# Fitting a nanobody to holo-[acyl-carrier-protein] synthase

How do you grip a surface where charged side chains, greasy ones and bare backbone lie side by side? Every polar group you bury gives up water and needs a new partner, and every loop you pin down gives up freedom. That was the problem posed by our site on holo-[acyl-carrier-protein] synthase from Zavarzinella.

The target sequence, possibly a single domain, was: MDAVGLGTEIVECARVRAMIDEHAERFLTRVYTPDEVRYCQTRKNSTEHFAAIWAAKEAVFKALRVAGRGGAPWAQIEVEYRDDAPRVKVRGTIRQRMVEAGVGSILLTTAFSRHYATATAVALRAGAG

The starting nanobody was: QVQLVESGGGVVQTGDSLMLSCTVSGHTSGIVAMGWFRQTPRKQREFVAAIVLEDDDMIYGNSVKGRFTVSRDNAKNMVYLRMNSLKPEDTAVYFCAVVVNDDYFDISPSAFDYWGQGTQVTVSS

Backbone model:
Amino acid sequence: MDAVGLGTEIVECARVRAMIDEHAERFLTRVYTPDEVRYCQTRKNSTEHFAAIWAAKEAVFKALRVAGRGGAPWAQIEVEYRDDAPRVKVRGTIRQRMVEAGVGSILLTTAFSRHYATATAVALRAGAG
Amino acid sequence: QVQLVESGGGVVQTGDSLMLSCTVSGHTSGIVAMGWFRQTPRKQREFVAAIVLEDDDMIYGNSVKGRFTVSRDNAKNMVYLRMNSLKPEDTAVYFCAVVVNDDYFDISPSAFDYWGQGTQVTVSS
Repeated sequence: MDAVGLGTEIVECARVRAMIDEHAERFLTRVYTPDEVRYCQTRKNSTEHFAAIWAAKEAVFKALRVAGRGGAPWAQIEVEYRDDAPRVKVRGTIRQRMVEAGVGSILLTTAFSRHYATATAVALRAGAG
Repeated sequence: QVQLVESGGGVVQTGDSLMLSCTVSGHTSGIVAMGWFRQTPRKQREFVAAIVLEDDDMIYGNSVKGRFTVSRDNAKNMVYLRMNSLKPEDTAVYFCAVVVNDDYFDISPSAFDYWGQGTQVTVSS
């Protein structure tokens, strides 16, 4: 399997806390899906989890070379953790962008500390079969 | 257990149109996507088109976008591939395939759980 794109992102947890404090549901519904919000809010260190998921979405955009200018479709990328391993679901225009770029799947990893969250995404070429 | 049966293949001329059908039967409650692949001798299966059942999003491979249309009929558990402006390069065995119980997007053949036996499409010059 060949990698055709790579993206990484670092997000300050304090910035995410500030966005949540200042904008509340407007920020959350613009960036996250309902399932992501539920996941983060039920976890210890909820702000760090929000930051990790936001970093993950930005890393995916970079791996796919999607412009992140205003109107970015963050909610079309959903991060789901299974056994504490992140998986990526895509919807809408992101699906078609993956096909246009020859991408079959996306690998994702996240990490955070007290102050920062980071994510790395690798876009893998669609298997020939 | 899901069974898939393709129909509508045949021999046509360059520039013609053709519609493939796929009847999906068996335990269909977990299907999340339905799609079409094609294969020529000595080559791996190529993604052609798919429809995602959650939102009816239609996704096309680069070589067929603008010429092919995927659609479905929920009442009949059928998926269709309308192929317009056919070229000799479209000659292949076309397979219907479905994804069950996994809503992570992946157009690789390994991501599809059940497959039909294929129907031949031959486009003469």

Nothing here was measured: structures and binding outcomes alike were computed. Numbering runs sequentially along each chain rather than by an antibody scheme. Each variant was built on the best design so far, which I'll call the reference, and compared with it.

## 1. V52T, D103N, D106N and P109Y

We began with V52->T in the binder's CDR2, plus D103->N, D106->N and P109->Y in CDR3. The starting design could not be placed reliably on the target, so the old residues had no known partners.

Against the reference, this set was predicted to lose on binding. It couldn't be placed either, so contacts offered no explanation, and the start remained the reference.

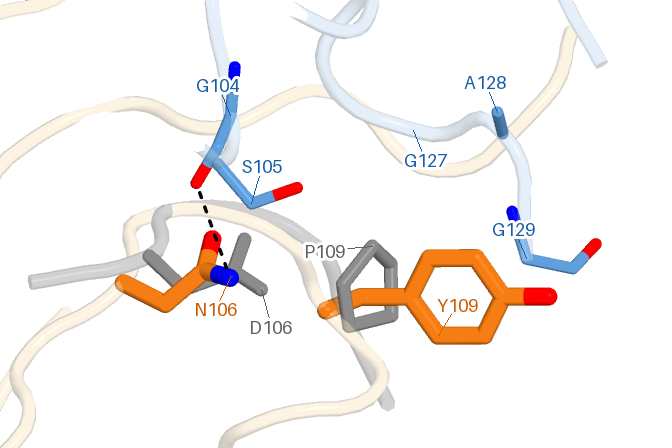
P109->Y and D106->N near target G104, S105 and G127 to G129, with old side chains in gray, new ones in orange and target residues in blue. Throughout, dashed lines are the polar contacts of just the one model drawn; the text goes by what most predictions agree on, which may be fewer bonds.

## 2. D57Q

Next, D57->Q exchanged a CDR2 acid, again without known partners, for a longer, neutral amide.

This variant far outperformed the reference in predicted binding and replaced it. A defined complex appeared, in which Q57 lay against target G92 and R95, hydrogen bonding to the glycine's backbone and to the arginine. You might have expected an acid to suit arginine, but glutamine reaches farther and can both donate and accept hydrogen bonds, which probably mattered more.

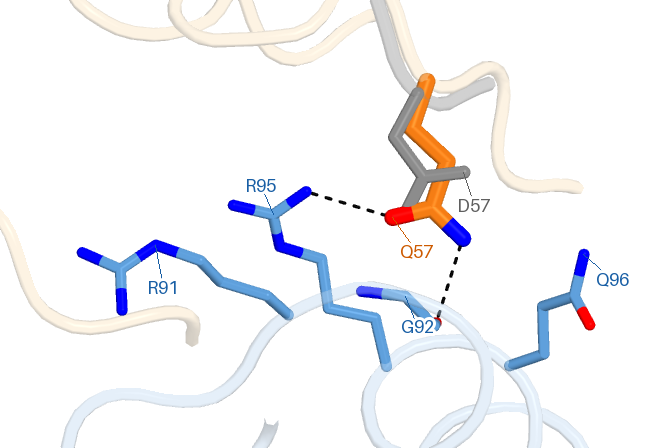
D57->Q beside target R91, G92, R95 and Q96.

## 3. D103P

In CDR3, D103 rested against target K89 and formed a salt bridge with it. The substitution was D103->P.

Introduced alone, proline severely impaired predicted binding, and we kept the reference. The model no longer settled on a placement. Losing the charge or constraining the backbone could each have been responsible, at least in this sequence background.

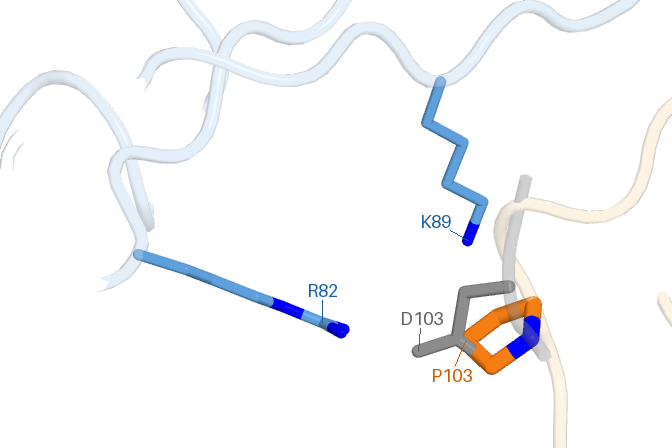
D103->P near target R82 and K89.

## 4. F112Y

F112->Y added a hydroxyl to a CDR3 ring that made no lasting contact with the target.

The computed effect was essentially neutral, and the substitution was set aside. Y112 also stayed clear of the target, which likely explains the tie. Elsewhere, binder P109 picked up a contact with target G129, to no evident benefit.

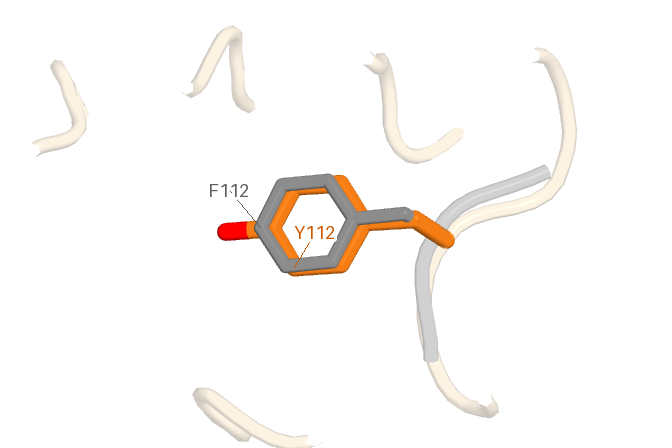
F112->Y, with no target residue close enough to be drawn.

## 5. Q57D, D103P, D106E and S108P

Here Q57->D came with D103->P, D106->E and S108->P. Binder Q57 had held target G92 and R95, and D103 had paired with K89. D106 had leaned on target G104, while S108 hydrogen bonded to the backbone of G127.

The predicted interaction suffered badly, so the reference stood. No dependable complex emerged. Both D57 and P103 had already appeared in poorly placed designs, and proline lacks serine's hydrogen bond donors, so there were several suspects.

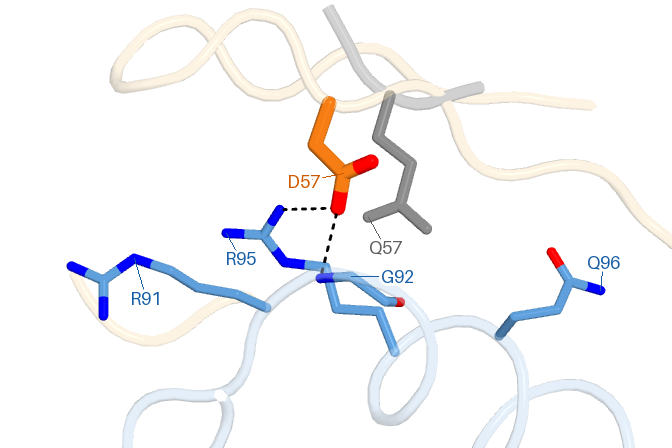
Q57->D beside target R91, G92, R95 and Q96.

## 6. P109N

Binder P109 sat against G127 and A128, at the target chain's C-terminal end. P109->N replaced its ring with a flexible polar side chain.

In the calculation, this hurt binding greatly, and proline stayed. The variant had no trustworthy position on the target. Proline restricts its own backbone, so it may have been holding CDR3 in a shape that fitted.

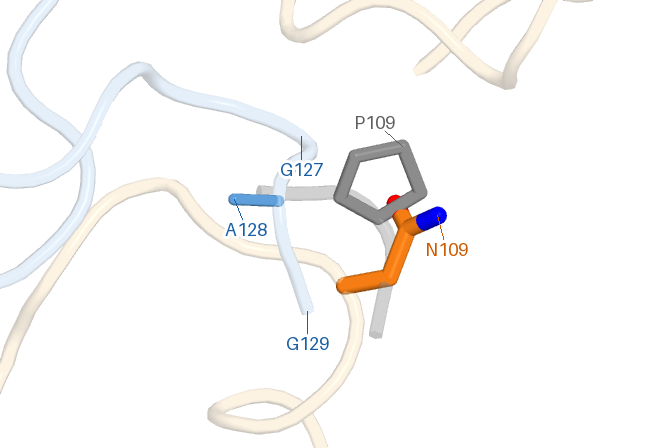
P109->N beside target G127, A128 and G129.

## 7. Q57D, M58E, D106E and S110E

This variant combined Q57->D, M58->E, D106->E and S110->E. Binder Q57 had engaged target G92 and R95, D106 had touched G104, and S110 had touched G129. M58 had no regular partner.

Against the reference, the set was expected to lose heavily, and it was dropped. Its placement was uncertain. Despite the target's arginines, extra negative charge evidently did not make up for giving away Q57, though no one substitution could be blamed.

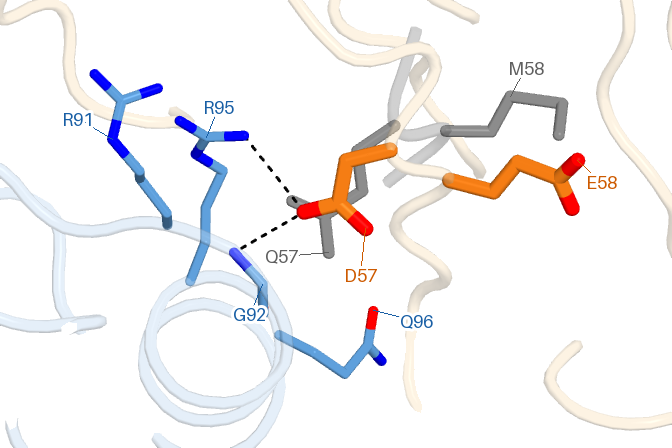
Q57->D and M58->E near target R91, G92, R95 and Q96.

## 8. P109H

We returned to binder P109, the neighbor of target G127 and A128, with P109->H.

This variant fell far short of the reference in predicted binding and was discarded. Again, no reliable complex formed in the model. Histidine has a ring, but one that leaves the backbone free, which fitted the idea that proline's constraint mattered.

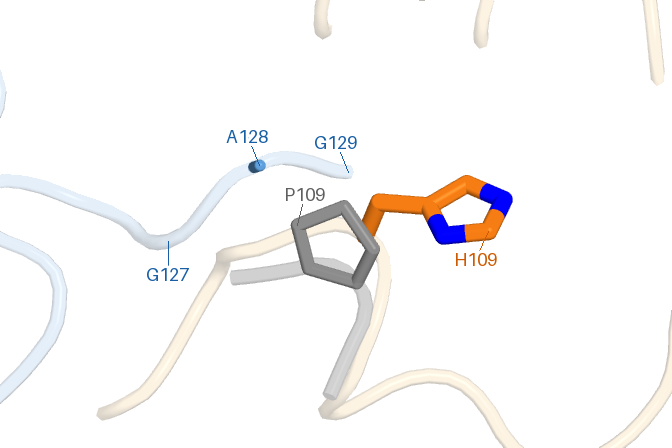
P109->H beside target G127, A128 and G129.

## 9. D55K, Q57R, F105V and P109V

Now D55->K and Q57->R in CDR2 joined F105->V and P109->V in CDR3. Binder D55 had formed a salt bridge with target R95, and Q57 had bonded to G92 and R95. F105 had nestled among target V90, R95, M98 and V99, with P109 against G127 and A128.

Together these substitutions impaired predicted binding, and the reference was retained. The nanobody sat differently. K55 had no steady partner, while R57 formed a salt bridge with target E100. V105 touched R95 and made a backbone-to-backbone hydrogen bond with V90, and V109 only grazed target S105. Positive charges near R95 and a smaller hydrophobic anchor may both have encouraged the move.

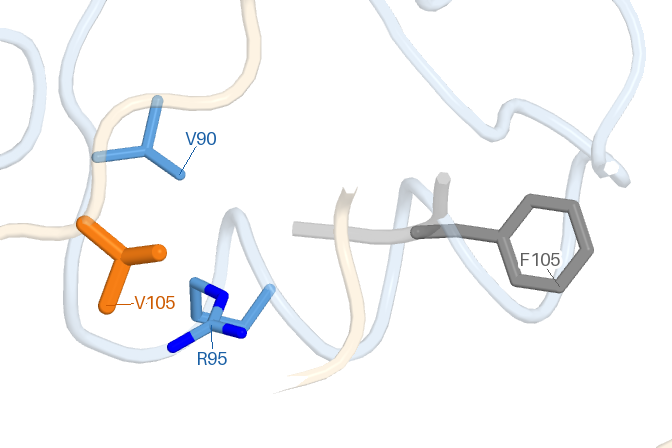
F105->V near target V90 and R95, with the old binder laid onto the new pose.

## 10. M34L, N101D, D103P and F112Y

M34->L in CDR1 was combined with N101->D, D103->P and F112->Y in CDR3. Of the old residues, only D103 had consistently touched the target, through its contact and salt bridge with K89.

The combination was computed to be favorable, and it became the reference with all four substitutions. P103 rested on K89 without a salt bridge, and binder S108 gained a contact with target A126. L34, D101 and Y112 made no persistent contacts.

So why did a proline that had failed alone fit here? Perhaps D101 restored the loop's charge, or the companions adjusted its shape. The contacts didn't settle it, and the credit belonged to the set.

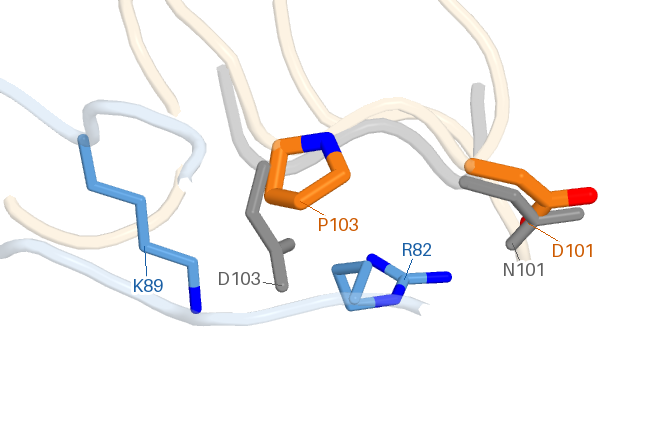
D103->P and N101->D near target R82 and K89.

## 11. P109L

In the new reference, binder P109 lay against target A128 and G129. P109->L offered a larger nonpolar side chain.

The modelled interaction suffered greatly, and proline was kept. L109 still touched both residues, but binder F105 lost its contact with target M98. Nonpolar contact alone apparently wasn't enough, and a change in loop shape may have reached back to F105.

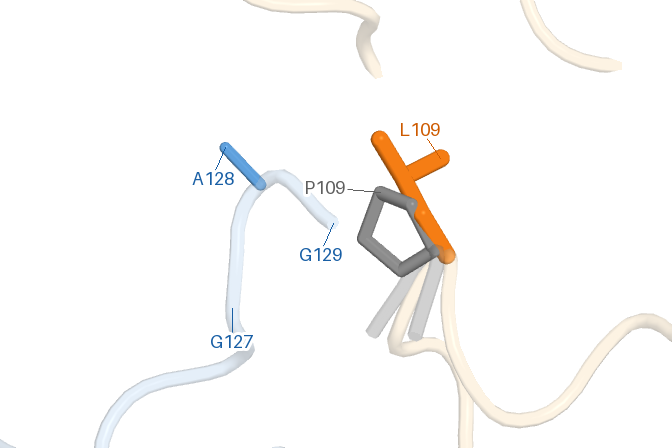
P109->L beside target G127, A128 and G129.

## 12. S110R

Next door in CDR3, S110 only brushed target A128 and G129. S110->R made it long and positively charged.

This neither helped nor hurt predicted binding appreciably, so serine remained. R110 skimmed G127, A128 and G129, probably sitting too near the interface's edge to matter much.

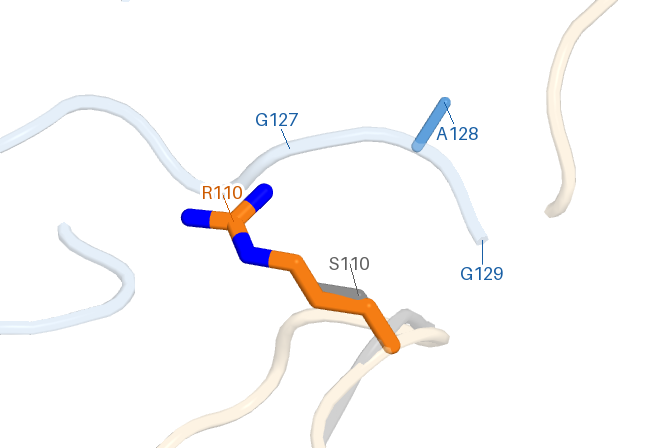
S110->R near target G127, A128 and G129.

## 13. S108V

Binder S108 fitted against target A126 and G127 and hydrogen bonded to the G127 backbone. S108->V swapped it for a branched, nonpolar residue.

Against the reference, valine was predicted to lose by a wide margin and was not kept. The binder could no longer be placed with confidence. The missing hydroxyl, the added bulk or both likely disrupted a close approach to the target's backbone.

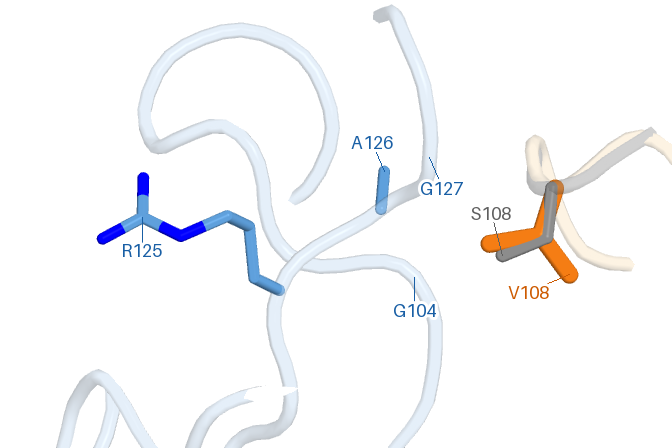
S108->V near target G104, R125, A126 and G127.

## 14. Y104F

In CDR3, Y104 lay across target R87, V88 and K89 and hydrogen bonded to E80 and R82. Y104->F removed just its hydroxyl.

The variant greatly underperformed the reference in predicted binding, so tyrosine stayed. F104 kept the ring contacts and also touched E80, but the hydrogen bonds were gone. Even a new salt bridge from binder D102 to target R87 didn't compensate, suggesting that the hydroxyl was central to fitting this charged patch.

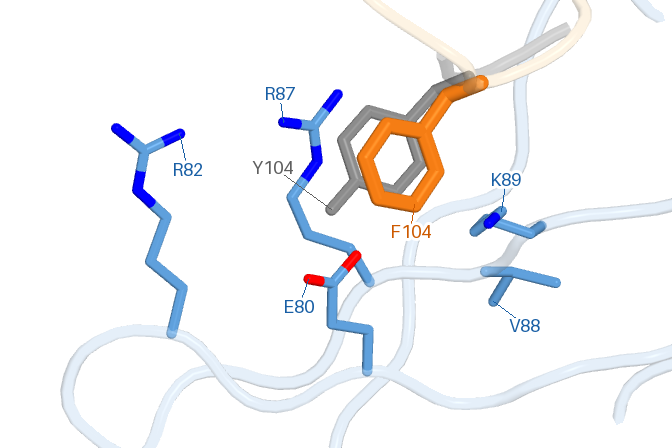
Y104->F among target E80, R82, R87, V88 and K89.

## 15. Q57D, D106E, S108P and S110E

This set comprised Q57->D, D106->E, S108->P and S110->E. Binder Q57 had bonded to target G92 and R95, and S108 to the G127 backbone. D106 had met G104, while S110 lightly touched A128 and G129.

These substitutions sharply impaired predicted binding, and the reference held. No convincing placement remained. Losing both Q57 and S108 was a plausible cause, although their effects couldn't be separated from the rest.

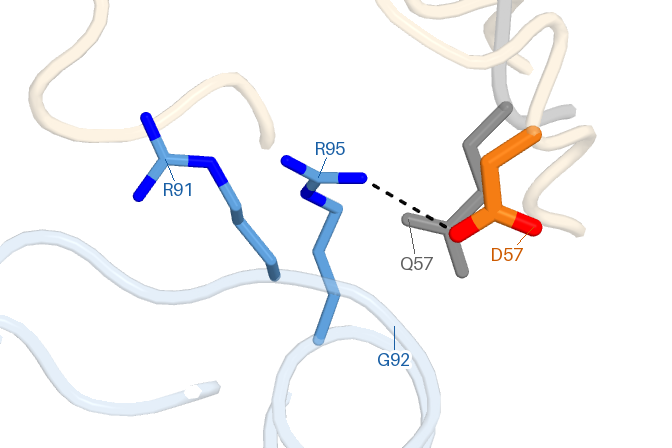
Q57->D beside target R91, G92 and R95.

## What the target asked for

The best design was variant 10, carrying M34->L, D57->Q, N101->D, D103->P and F112->Y. It was predicted to bind far better than the start, with moderate confidence in its interface.

Its sequence was: QVQLVESGGGVVQTGDSLMLSCTVSGHTSGIVALGWFRQTPRKQREFVAAIVLEDDQMIYGNSVKGRFTVSRDNAKNMVYLRMNSLKPEDTAVYFCAVVVDDPYFDISPSAYDYWGQGTQVTVSS

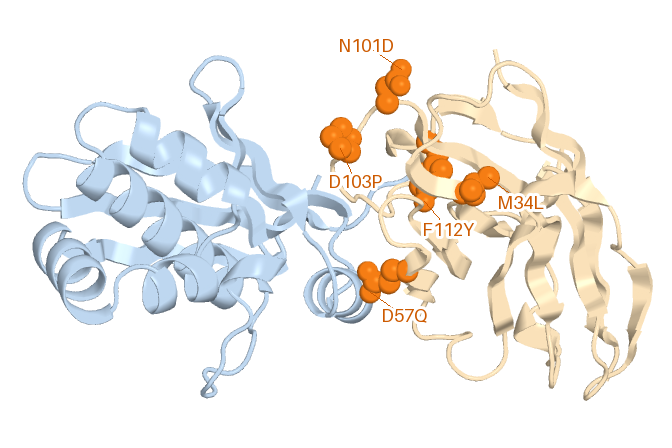
The whole final complex, with the target in pale blue, the binder in pale orange and side chains that differ from the start as orange spheres.

So what should you take away? In CDR2, the predictions favored glutamine at 57, bonding to target G92 and R95. Beside it, the binder's acids E54 and D55 paired with R95, and E54 also with R91. Binder F47, I59, F105 and I107 gathered around target V99, suggesting a need for hydrophobic bulk there, though none was tested alone.

In CDR3, the predictions favored tyrosine at 104, with its hydroxyl facing target E80 and R82, a small hydrogen bonding serine at 108, and proline at 109. Binder positions 110 and 112 tolerated arginine and tyrosine, while proline at 103 was favored only with its companions in variant 10. The models argued against sets that returned 57 to aspartate or made both 55 and 57 positive, against removing the hydroxyls at 104 and 108, and against every replacement tried for P109.